Engineer: The target is a Pseudomonadota protein of the enoyl-CoA hydratase/isomerase family.

Target sequence: MSYRHLILDIDRSRHVATITLNKPERLNAIDQQDKTDIVDVLQTVQNDDDVWAIIWTGAGRGFCSGADLQGPVPHTTDESLNALLDEDTWVSHQGAALYAIDKPMIAAVNGVAAGAGFSLALCCDLRVGTSHSRFVTVFAERSLPPEGGMSFLLARIVGLSRAMDLCLTSRRVEADEAFRIGLLDRLVPEVN

Starting antibody Fv: VH: EVQLVESGGGLVKPGGSLRLSCAASGFTLRGRVMSWVRQTPEKRLEWVATIRQRGNLKYFPDSVQGRFTISRDNAKNSLYLQMNSLRAEDTAVYYCARLILNIPTLIMDSWGQGTTVTVSS VL: DIVMTQTPLSLSVTPGQPASISCKSSQSLVRYAGYNFLNWYLQKPGQSPQLLIYLASNRFSGVPDRFSGSGSGTDFTLKISRVEAEDVGVYYCLQNLQYPQTFGGGTKVEIK

Backbone model:
Amino acid sequence: MSYRHLILDIDRSRHVATITLNKPERLNAIDQQDKTDIVDVLQTVQNDDDVWAIIWTGAGRGFCSGADLQGPVPHTTDESLNALLDEDTWVSHQGAALYAIDKPMIAAVNGVAAGAGFSLALCCDLRVGTSHSRFVTVFAERSLPPEGGMSFLLARIVGLSRAMDLCLTSRRVEADEAFRIGLLDRLVPEVN
Amino acid sequence: EVQLVESGGGLVKPGGSLRLSCAASGFTLRGRVMSWVRQTPEKRLEWVATIRQRGNLKYFPDSVQGRFTISRDNAKNSLYLQMNSLRAEDTAVYYCARLILNIPTLIMDSWGQGTTVTVSS
Amino acid sequence: DIVMTQTPLSLSVTPGQPASISCKSSQSLVRYAGYNFLNWYLQKPGQSPQLLIYLASNRFSGVPDRFSGSGSGTDFTLKISRVEAEDVGVYYCLQNLQYPQTFGGGTKVEIK
């Protein structure tokens, strides 16, 4: 498969697919074509019998900084700016896709995970990071959807009180705190 | 070619137990969502179990919860349904089905031929 | 539980004529900004069920274009534009929005 801003690498001997977000100059921010490519790569790996586990990571210094709003906006779209920025729309569509995957997913959080990037990491079963890992919520919405929005997934991982703190304050969580509160399952040494 | 072959059906008295098997070929069971669906004598279809590898999650309707268990053996490429405390209303043809991802949904794209379970005095 | 109601219970159709099957759900099947979680299956005589339509309107691979699905929310329709002899069997709708997944009661289609 050839993608504009994704790299799919399947190690068929180890049965592991690695999906790398590859727009490092934009901290791997996701535009509309990237969302389409994410759907396609997820179908590909779920339906490939040689893939038993999936690793997500980012190229360069970041994991995924969220939505890329500098991409082209079609002149004929009726979507409001608020709809284009709505992380709940992203979580609803891509969250259903990530939930439908029935193979273990590990986020190798090599740097910043913000907005949609944070949501992607939360949809994985495990998160592994380095001292450069950091997490940032950028939600405009304050309510938690009952069927599994980002705040619901976050509460399952770190507990309701910490999830509410992060969602309401939109504060940055650095790697050591992320490991301490259970947001990172492993903290590994950086390799030069 | 994808094939699913159920076996283990038969006649059993109320309160008895049976273990159904589903042998898969043409695909690898590992990493696939699998379900059991039964068809009653009245030709009604009823979902009875789903197993997901991710999170080791198993789902059942209330009608069989606590009586049926679902399992898989990835090395043997086989799916199992253990049915305990059987009742007359469990009489049906039991199908296993593979689910494939067509985002955002999972669909049952392949079904076995079925195995008949009869629960009768 | 979501109750699925199919009508009619049976159809007797002259070959080449259209057929229409209704499926109604007790709750909306819409989620994730417009997806309808409704599927249609056909069980031909002596066979196991086979998928025809998913997400209310998408034909599964290999399904002839004479089959079409439509509807949204709680009201769904399967249409066969020209019924052929191979279309005989029992048609089922299925909601897979939430557990327990539930089927309609079935619609038997026969040739006159």

How does the antibody sit?

Analyst: All structures and binding outcomes here are computational estimates, and none has been measured. Numbering runs sequentially along each chain.

CDR-H1 and CDR-H2 meet the target's loops, where VH R32, R52 and R54 form salt bridges with D49, D102 and D125, respectively, and VH R30 rests against W52. CDR-H3 lies across helices, with VH L101 against target Q46 and A100, and VH I103 against V39, Q43 and A97. CDR-L1 reaches target S92, H93, A96 and E147. This design is our initial baseline.

Engineer: What does VH Q53W do in CDR-H2?

Analyst: It gives a predicted loss. The glutamine's backbone hydrogen-bonds to target D102, but the tryptophan variant cannot be placed reliably, so its contacts offer no explanation.

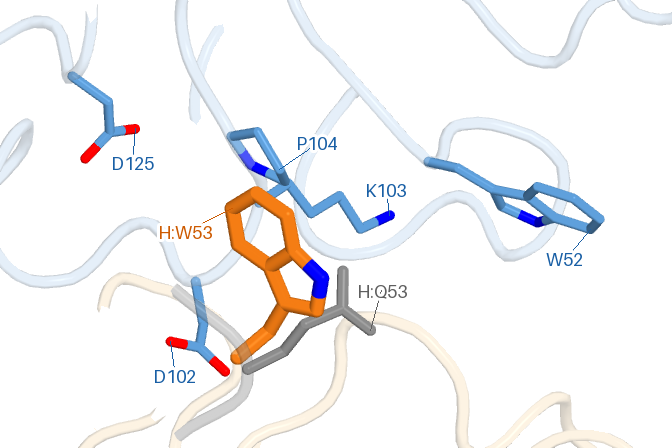
VH Q53W overlaid on the baseline pose near target W52, D102, K103, P104 and D125, with the old side chain gray, the new one orange and target residues blue. Here and below, any dashes link polar atoms that lie close in one sampled model; the text counts only contacts that most of the models share.

Engineer: How about VH R30Q, R32K and I103E together with VL A33G?

Analyst: That variant shows a predicted loss, and its pose is uncertain. In the baseline, VH R30 contacts target W52, VH R32 engages N47 and D49, and VL A33 touches H93. VH I103E puts a charge by the nonpolar V39 and A97, which could be costly, but no replacement is tested alone.

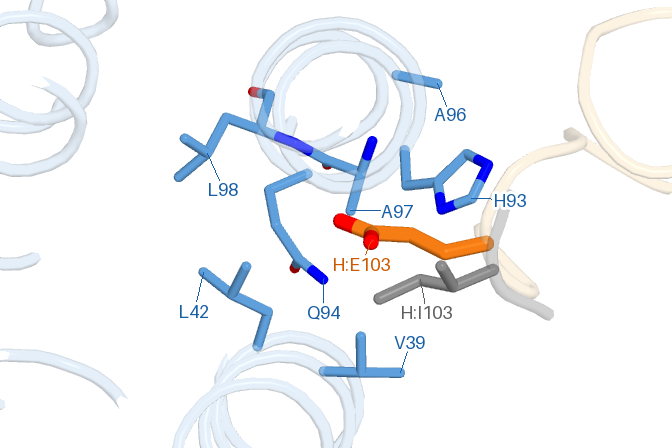
VH I103E overlaid on the baseline pose, among target V39, L42, H93, A96 and A97.

Engineer: And VH P104F, in CDR-H3?

Analyst: The predicted gain is large. Proline only grazes target A96, whereas phenylalanine lies against H93, A96 and A97. Small alanines leave room on a helix surface, which the larger hydrophobic side chain probably fills. VL Y35 also comes against H93, although VH I103 stops packing against V39 and Q43, and VH R32 loses its hydrogen bond to the N47 side chain. This variant becomes the baseline.

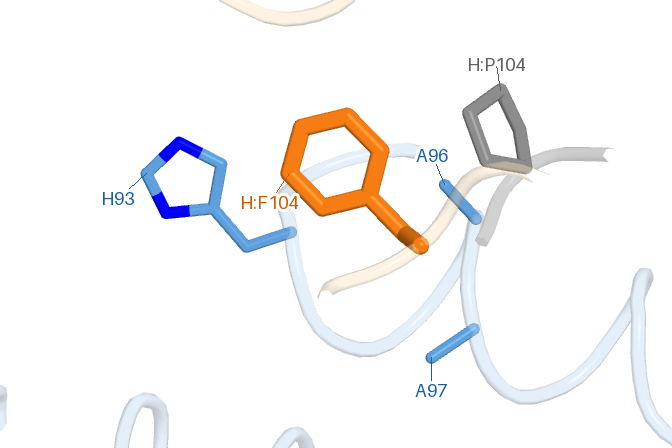
VH P104F beside target H93, A96 and A97.

Engineer: What happens with VH R30T in CDR-H1?

Analyst: A large predicted loss follows. Arginine lies against target W52, and its long, charged side chain suits an aromatic face. Threonine may be too short to do the same, though no dependable pose emerges to check that.

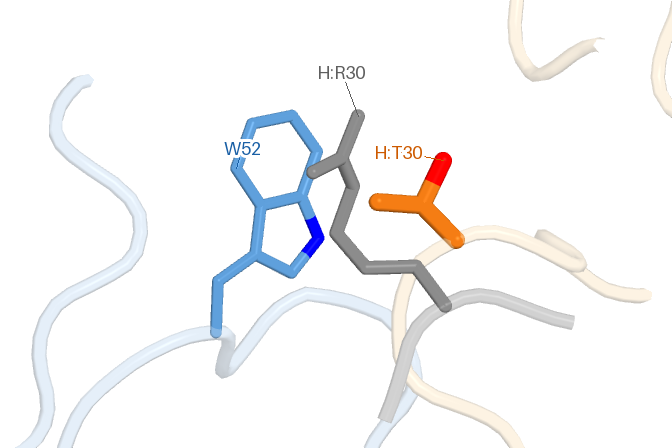
VH R30T near target W52.

Engineer: What about VH G55R in CDR-H2?

Analyst: It brings a predicted gain and joins the baseline. Glycine has no consistent contact, while arginine brushes target Y99, C123 and D125. Extra positive charge near the aspartate may help, but such light contacts explain the result only partly.

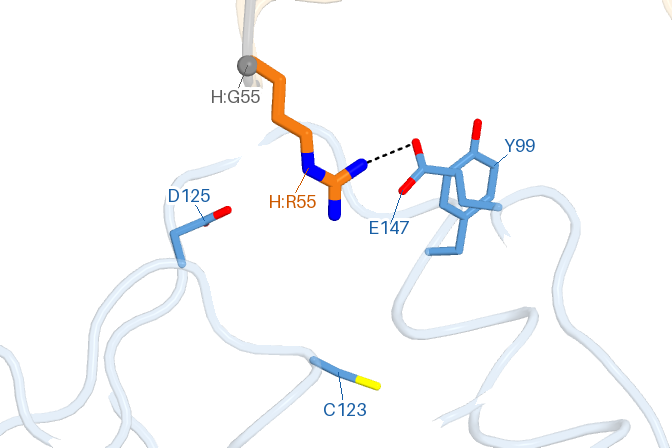
VH G55R with target Y99, C123, D125 and E147.

Engineer: Suppose we combine VH V33Y, R54M and L101N with VL R31M.

Analyst: Together they produce a predicted loss. VH M54 packs against target D102, K103 and P104, but lacks the arginine's salt bridge to D125 and its hydrogen bonds to the backbone of L98, I101 and C123. VH N101 gives up the leucine's packing against Q43 and A100. VH Y33 adds packing and a hydrogen bond at A100, while VL position 31 stays uninvolved. The missing salt bridge and packing are plausible causes, but their effects cannot be separated.

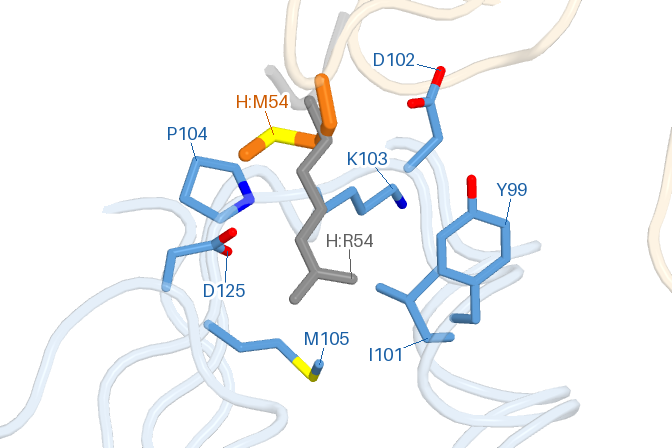
VH R54M among target I101, D102, K103, P104 and D125.

Engineer: How do VH G31E, Q53H, L101S and L106F fare?

Analyst: They amount to a large predicted loss, with no trustworthy pose. In the baseline, the backbones of VH G31 and Q53 bond to target Q46 and D102, respectively, and both leucines cover A100. Serine would offer much less nonpolar surface, but any of these replacements could contribute.

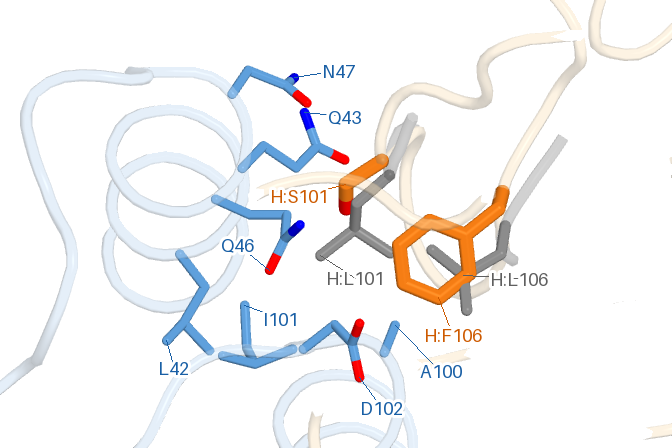
VH L101S and L106F near target Q43, Q46, N47 and A100.

Engineer: What does VL A33E do in CDR-L1?

Analyst: Predicted binding is essentially unchanged. Alanine has no lasting contact in this baseline, and glutamate merely skims target T89, suggesting a position at the rim. Alanine stays.

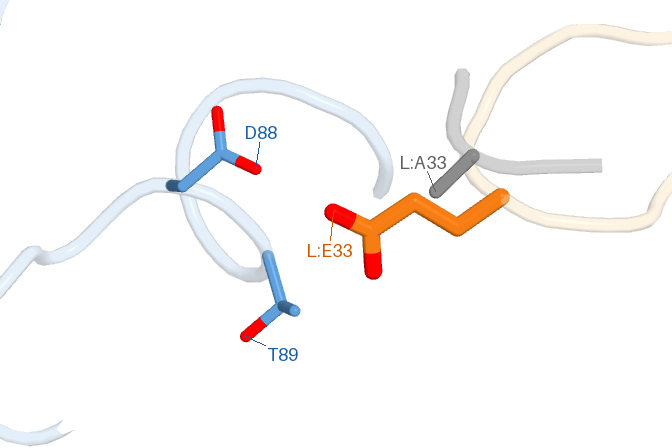
VL A33E near target D88 and T89.

Engineer: And VH L101I in CDR-H3?

Analyst: It causes a large predicted loss. Both isomers pack against target Q43, Q46 and A100 and keep a backbone hydrogen bond to N47, so the contacts do not account for it. Isoleucine branches closer to the backbone, which might strain the loop or spoil the fit.

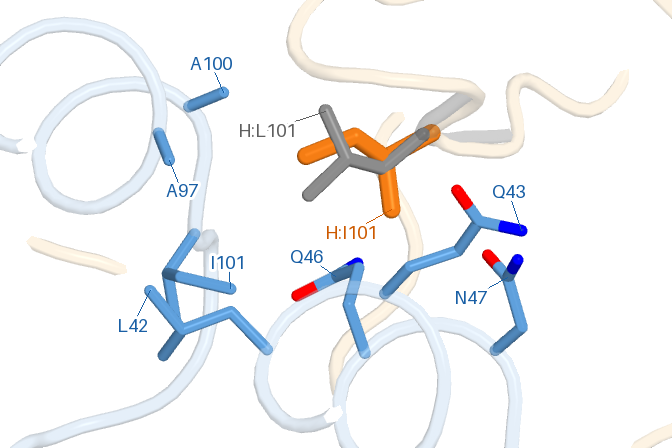
VH L101I with target Q43, Q46, N47 and A100.

Engineer: What about VH L29V, Q53W and L106Y with VL Y35D?

Analyst: This combination yields a predicted gain and becomes the baseline. VH W53 keeps the backbone bond to target D102 and adds packing against D102, K103 and P104. VH Y106 covers Q46 as well as A100 and hydrogen-bonds to the A100 backbone. VL D35 adds a hydrogen bond to H93, while VH position 29 remains out of contact. VH R54 gains a bond to the K103 backbone, though it and VH R52 lose others along that stretch.

No single replacement can take the credit. VH Q53W alone gives a predicted loss in the starting design, so it may depend on its surroundings or be offset by the others.

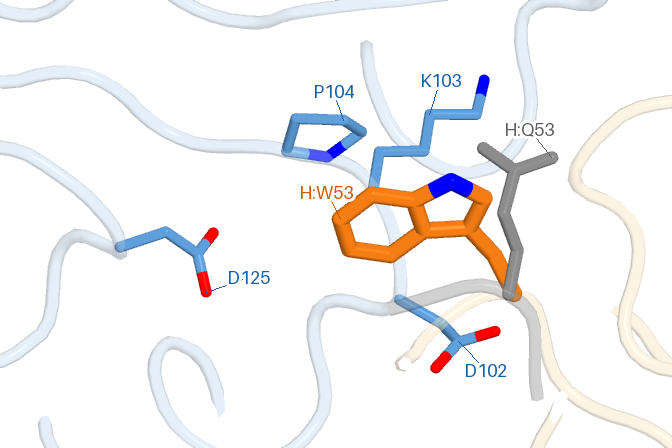
VH Q53W beside target D102, K103, P104 and D125.

Engineer: How does VH F27R fare in CDR-H1?

Analyst: The result is a predicted loss. Phenylalanine hardly reaches target D49, and arginine forms a salt bridge with it. However, VH T28 loses its backbone bond to D49, and VH W53 loses packing against D102 and K103, even as VH R52 and R54 gain bonds to the target backbone. The new charge pair may come at the price of shifting its neighbours.

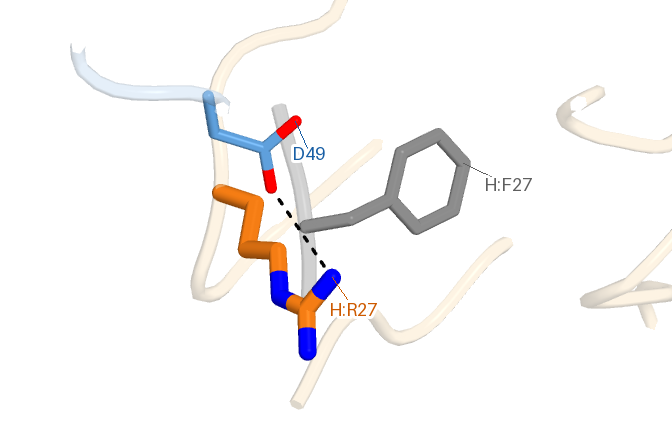
VH F27R near target D49.

Engineer: What if we make VH F104I?

Analyst: There is no clear predicted gain or loss. Isoleucine covers target H93, A96 and A97 as phenylalanine does, and VH Y106 picks up a hydrogen bond to Q46. Hydrophobic bulk seems to matter more here than an aromatic ring. The baseline keeps phenylalanine.

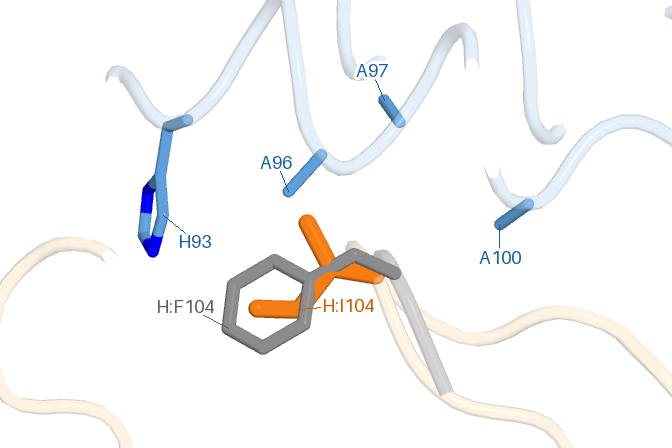
VH F104I with target H93, A96, A97 and A100.

Engineer: And VL Y32Q in CDR-L1?

Analyst: The prediction stays about level. Tyrosine rests on target A96, while glutamine finds no regular partner, so that contact apparently contributes little. Tyrosine is retained.

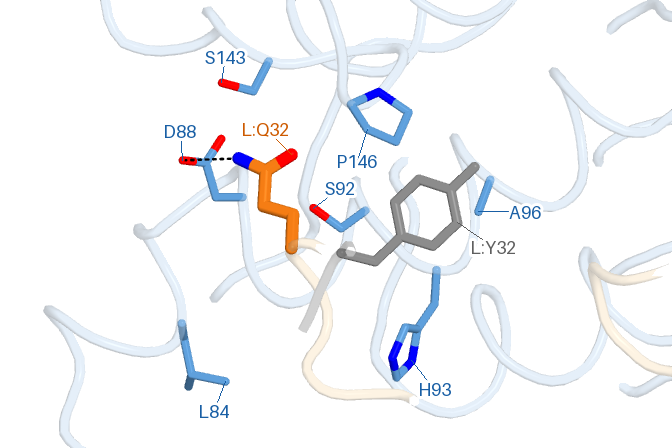
VL Y32Q near target S92, H93 and A96.

Engineer: What does VL A33E do on the current baseline?

Analyst: Again, predicted binding hardly moves. Alanine now grazes target S92 and H93, and glutamate packs against both and hydrogen-bonds to the H93 backbone. The cost of taking a charged group out of water may cancel that benefit. The replacement is not kept.

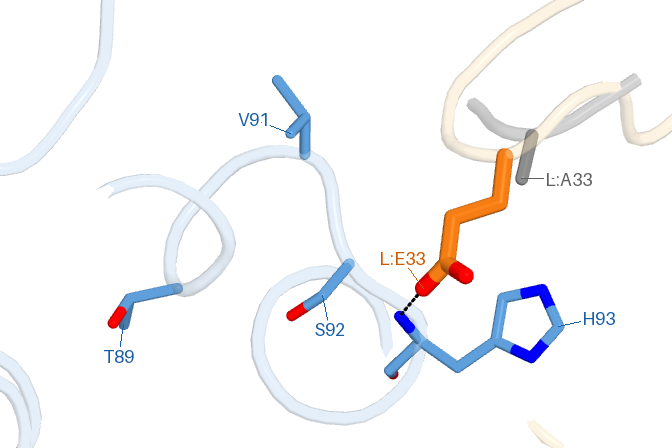
VL A33E beside target T89, S92 and H93.

Engineer: How about VH T28P, F104P and Y106L with VL R31K?

Analyst: That set leads to a large predicted loss. VH P104 only grazes target H93 and A96, and VH L106 loses the tyrosine's packing against Q46 and its bond to the A100 backbone. VH P28 touches D49 but loses the backbone hydrogen bond, as proline has no amide hydrogen to donate. VL position 31 stays out of contact. The earlier result for VH P104F alone makes its reversal a likely contributor, though the others may share the blame.

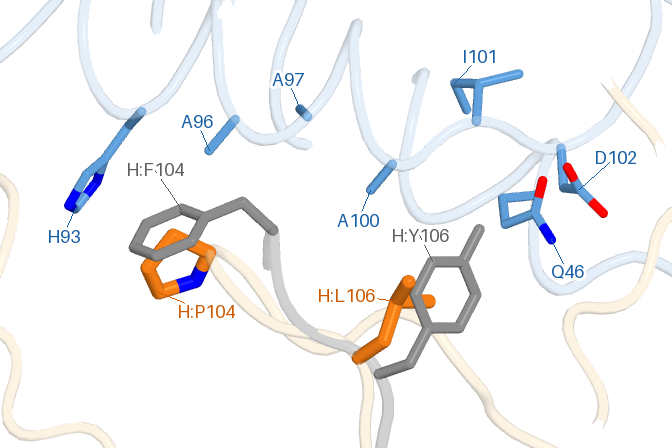
VH F104P and Y106L with target Q46, H93, A96, A97 and A100.

Engineer: What happens with VH F27A?

Analyst: It makes little predicted difference, and phenylalanine stays. Both side chains only skim target D49. This suggests that the predicted loss with VH F27R comes from adding arginine rather than from removing the ring.

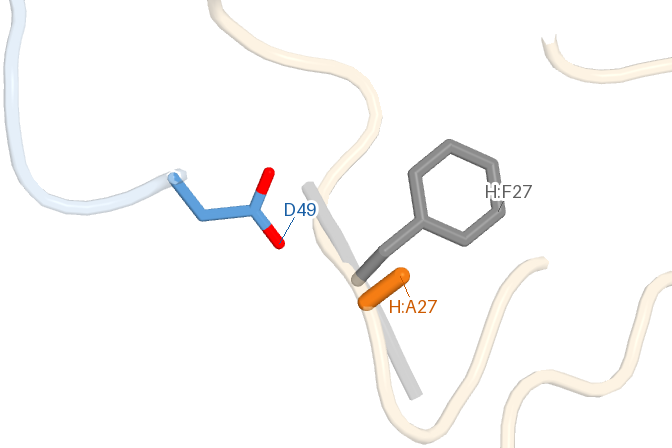
VH F27A near target D49.

Engineer: Which design comes out best overall?

Analyst: The one carrying VH L29V, Q53W, G55R, P104F and L106Y with VL Y35D. It shows a large predicted gain over the start, and its interface is modelled with confidence.

Its sequence is: VH: EVQLVESGGGLVKPGGSLRLSCAASGFTVRGRVMSWVRQTPEKRLEWVATIRWRRNLKYFPDSVQGRFTISRDNAKNSLYLQMNSLRAEDTAVYYCARLILNIFTYIMDSWGQGTTVTVSS VL: DIVMTQTPLSLSVTPGQPASISCKSSQSLVRYAGDNFLNWYLQKPGQSPQLLIYLASNRFSGVPDRFSGSGSGTDFTLKISRVEAEDVGVYYCLQNLQYPQTFGGGTKVEIK

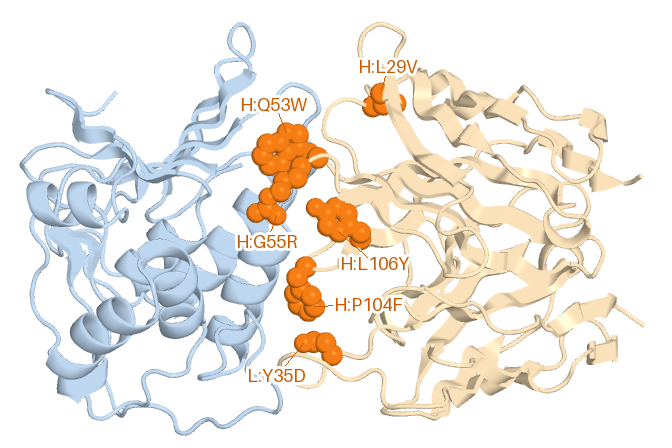
The final complex, with the target pale blue, the antibody pale orange and side chains that differ from the start shown as orange spheres.

Engineer: So what does this target want from a binder?

Analyst: On the helices, the predictions favor a sizeable hydrophobic side chain at VH 104, either phenylalanine or isoleucine, over target H93, A96 and A97. They also favor leucine at VH 101, against Q43 and Q46.

On the loops, they favor arginine at VH 30, against target W52, and at VH 55, near D125. The best design also keeps VH R32, R52 and R54 paired with D49, D102 and D125, although none is tested alone. VH W53, VH Y106 and VL D35 add packing or hydrogen bonds, but are supported only as a group, together with VH V29.

The predictions argue against proline at VH 104, isoleucine at VH 101, threonine at VH 30 and arginine at VH 27, while VL 32 and 33 tolerate the single replacements tried. Overall, they favor covering the alanine-rich helix surface while preserving the existing arginine contacts along the loops.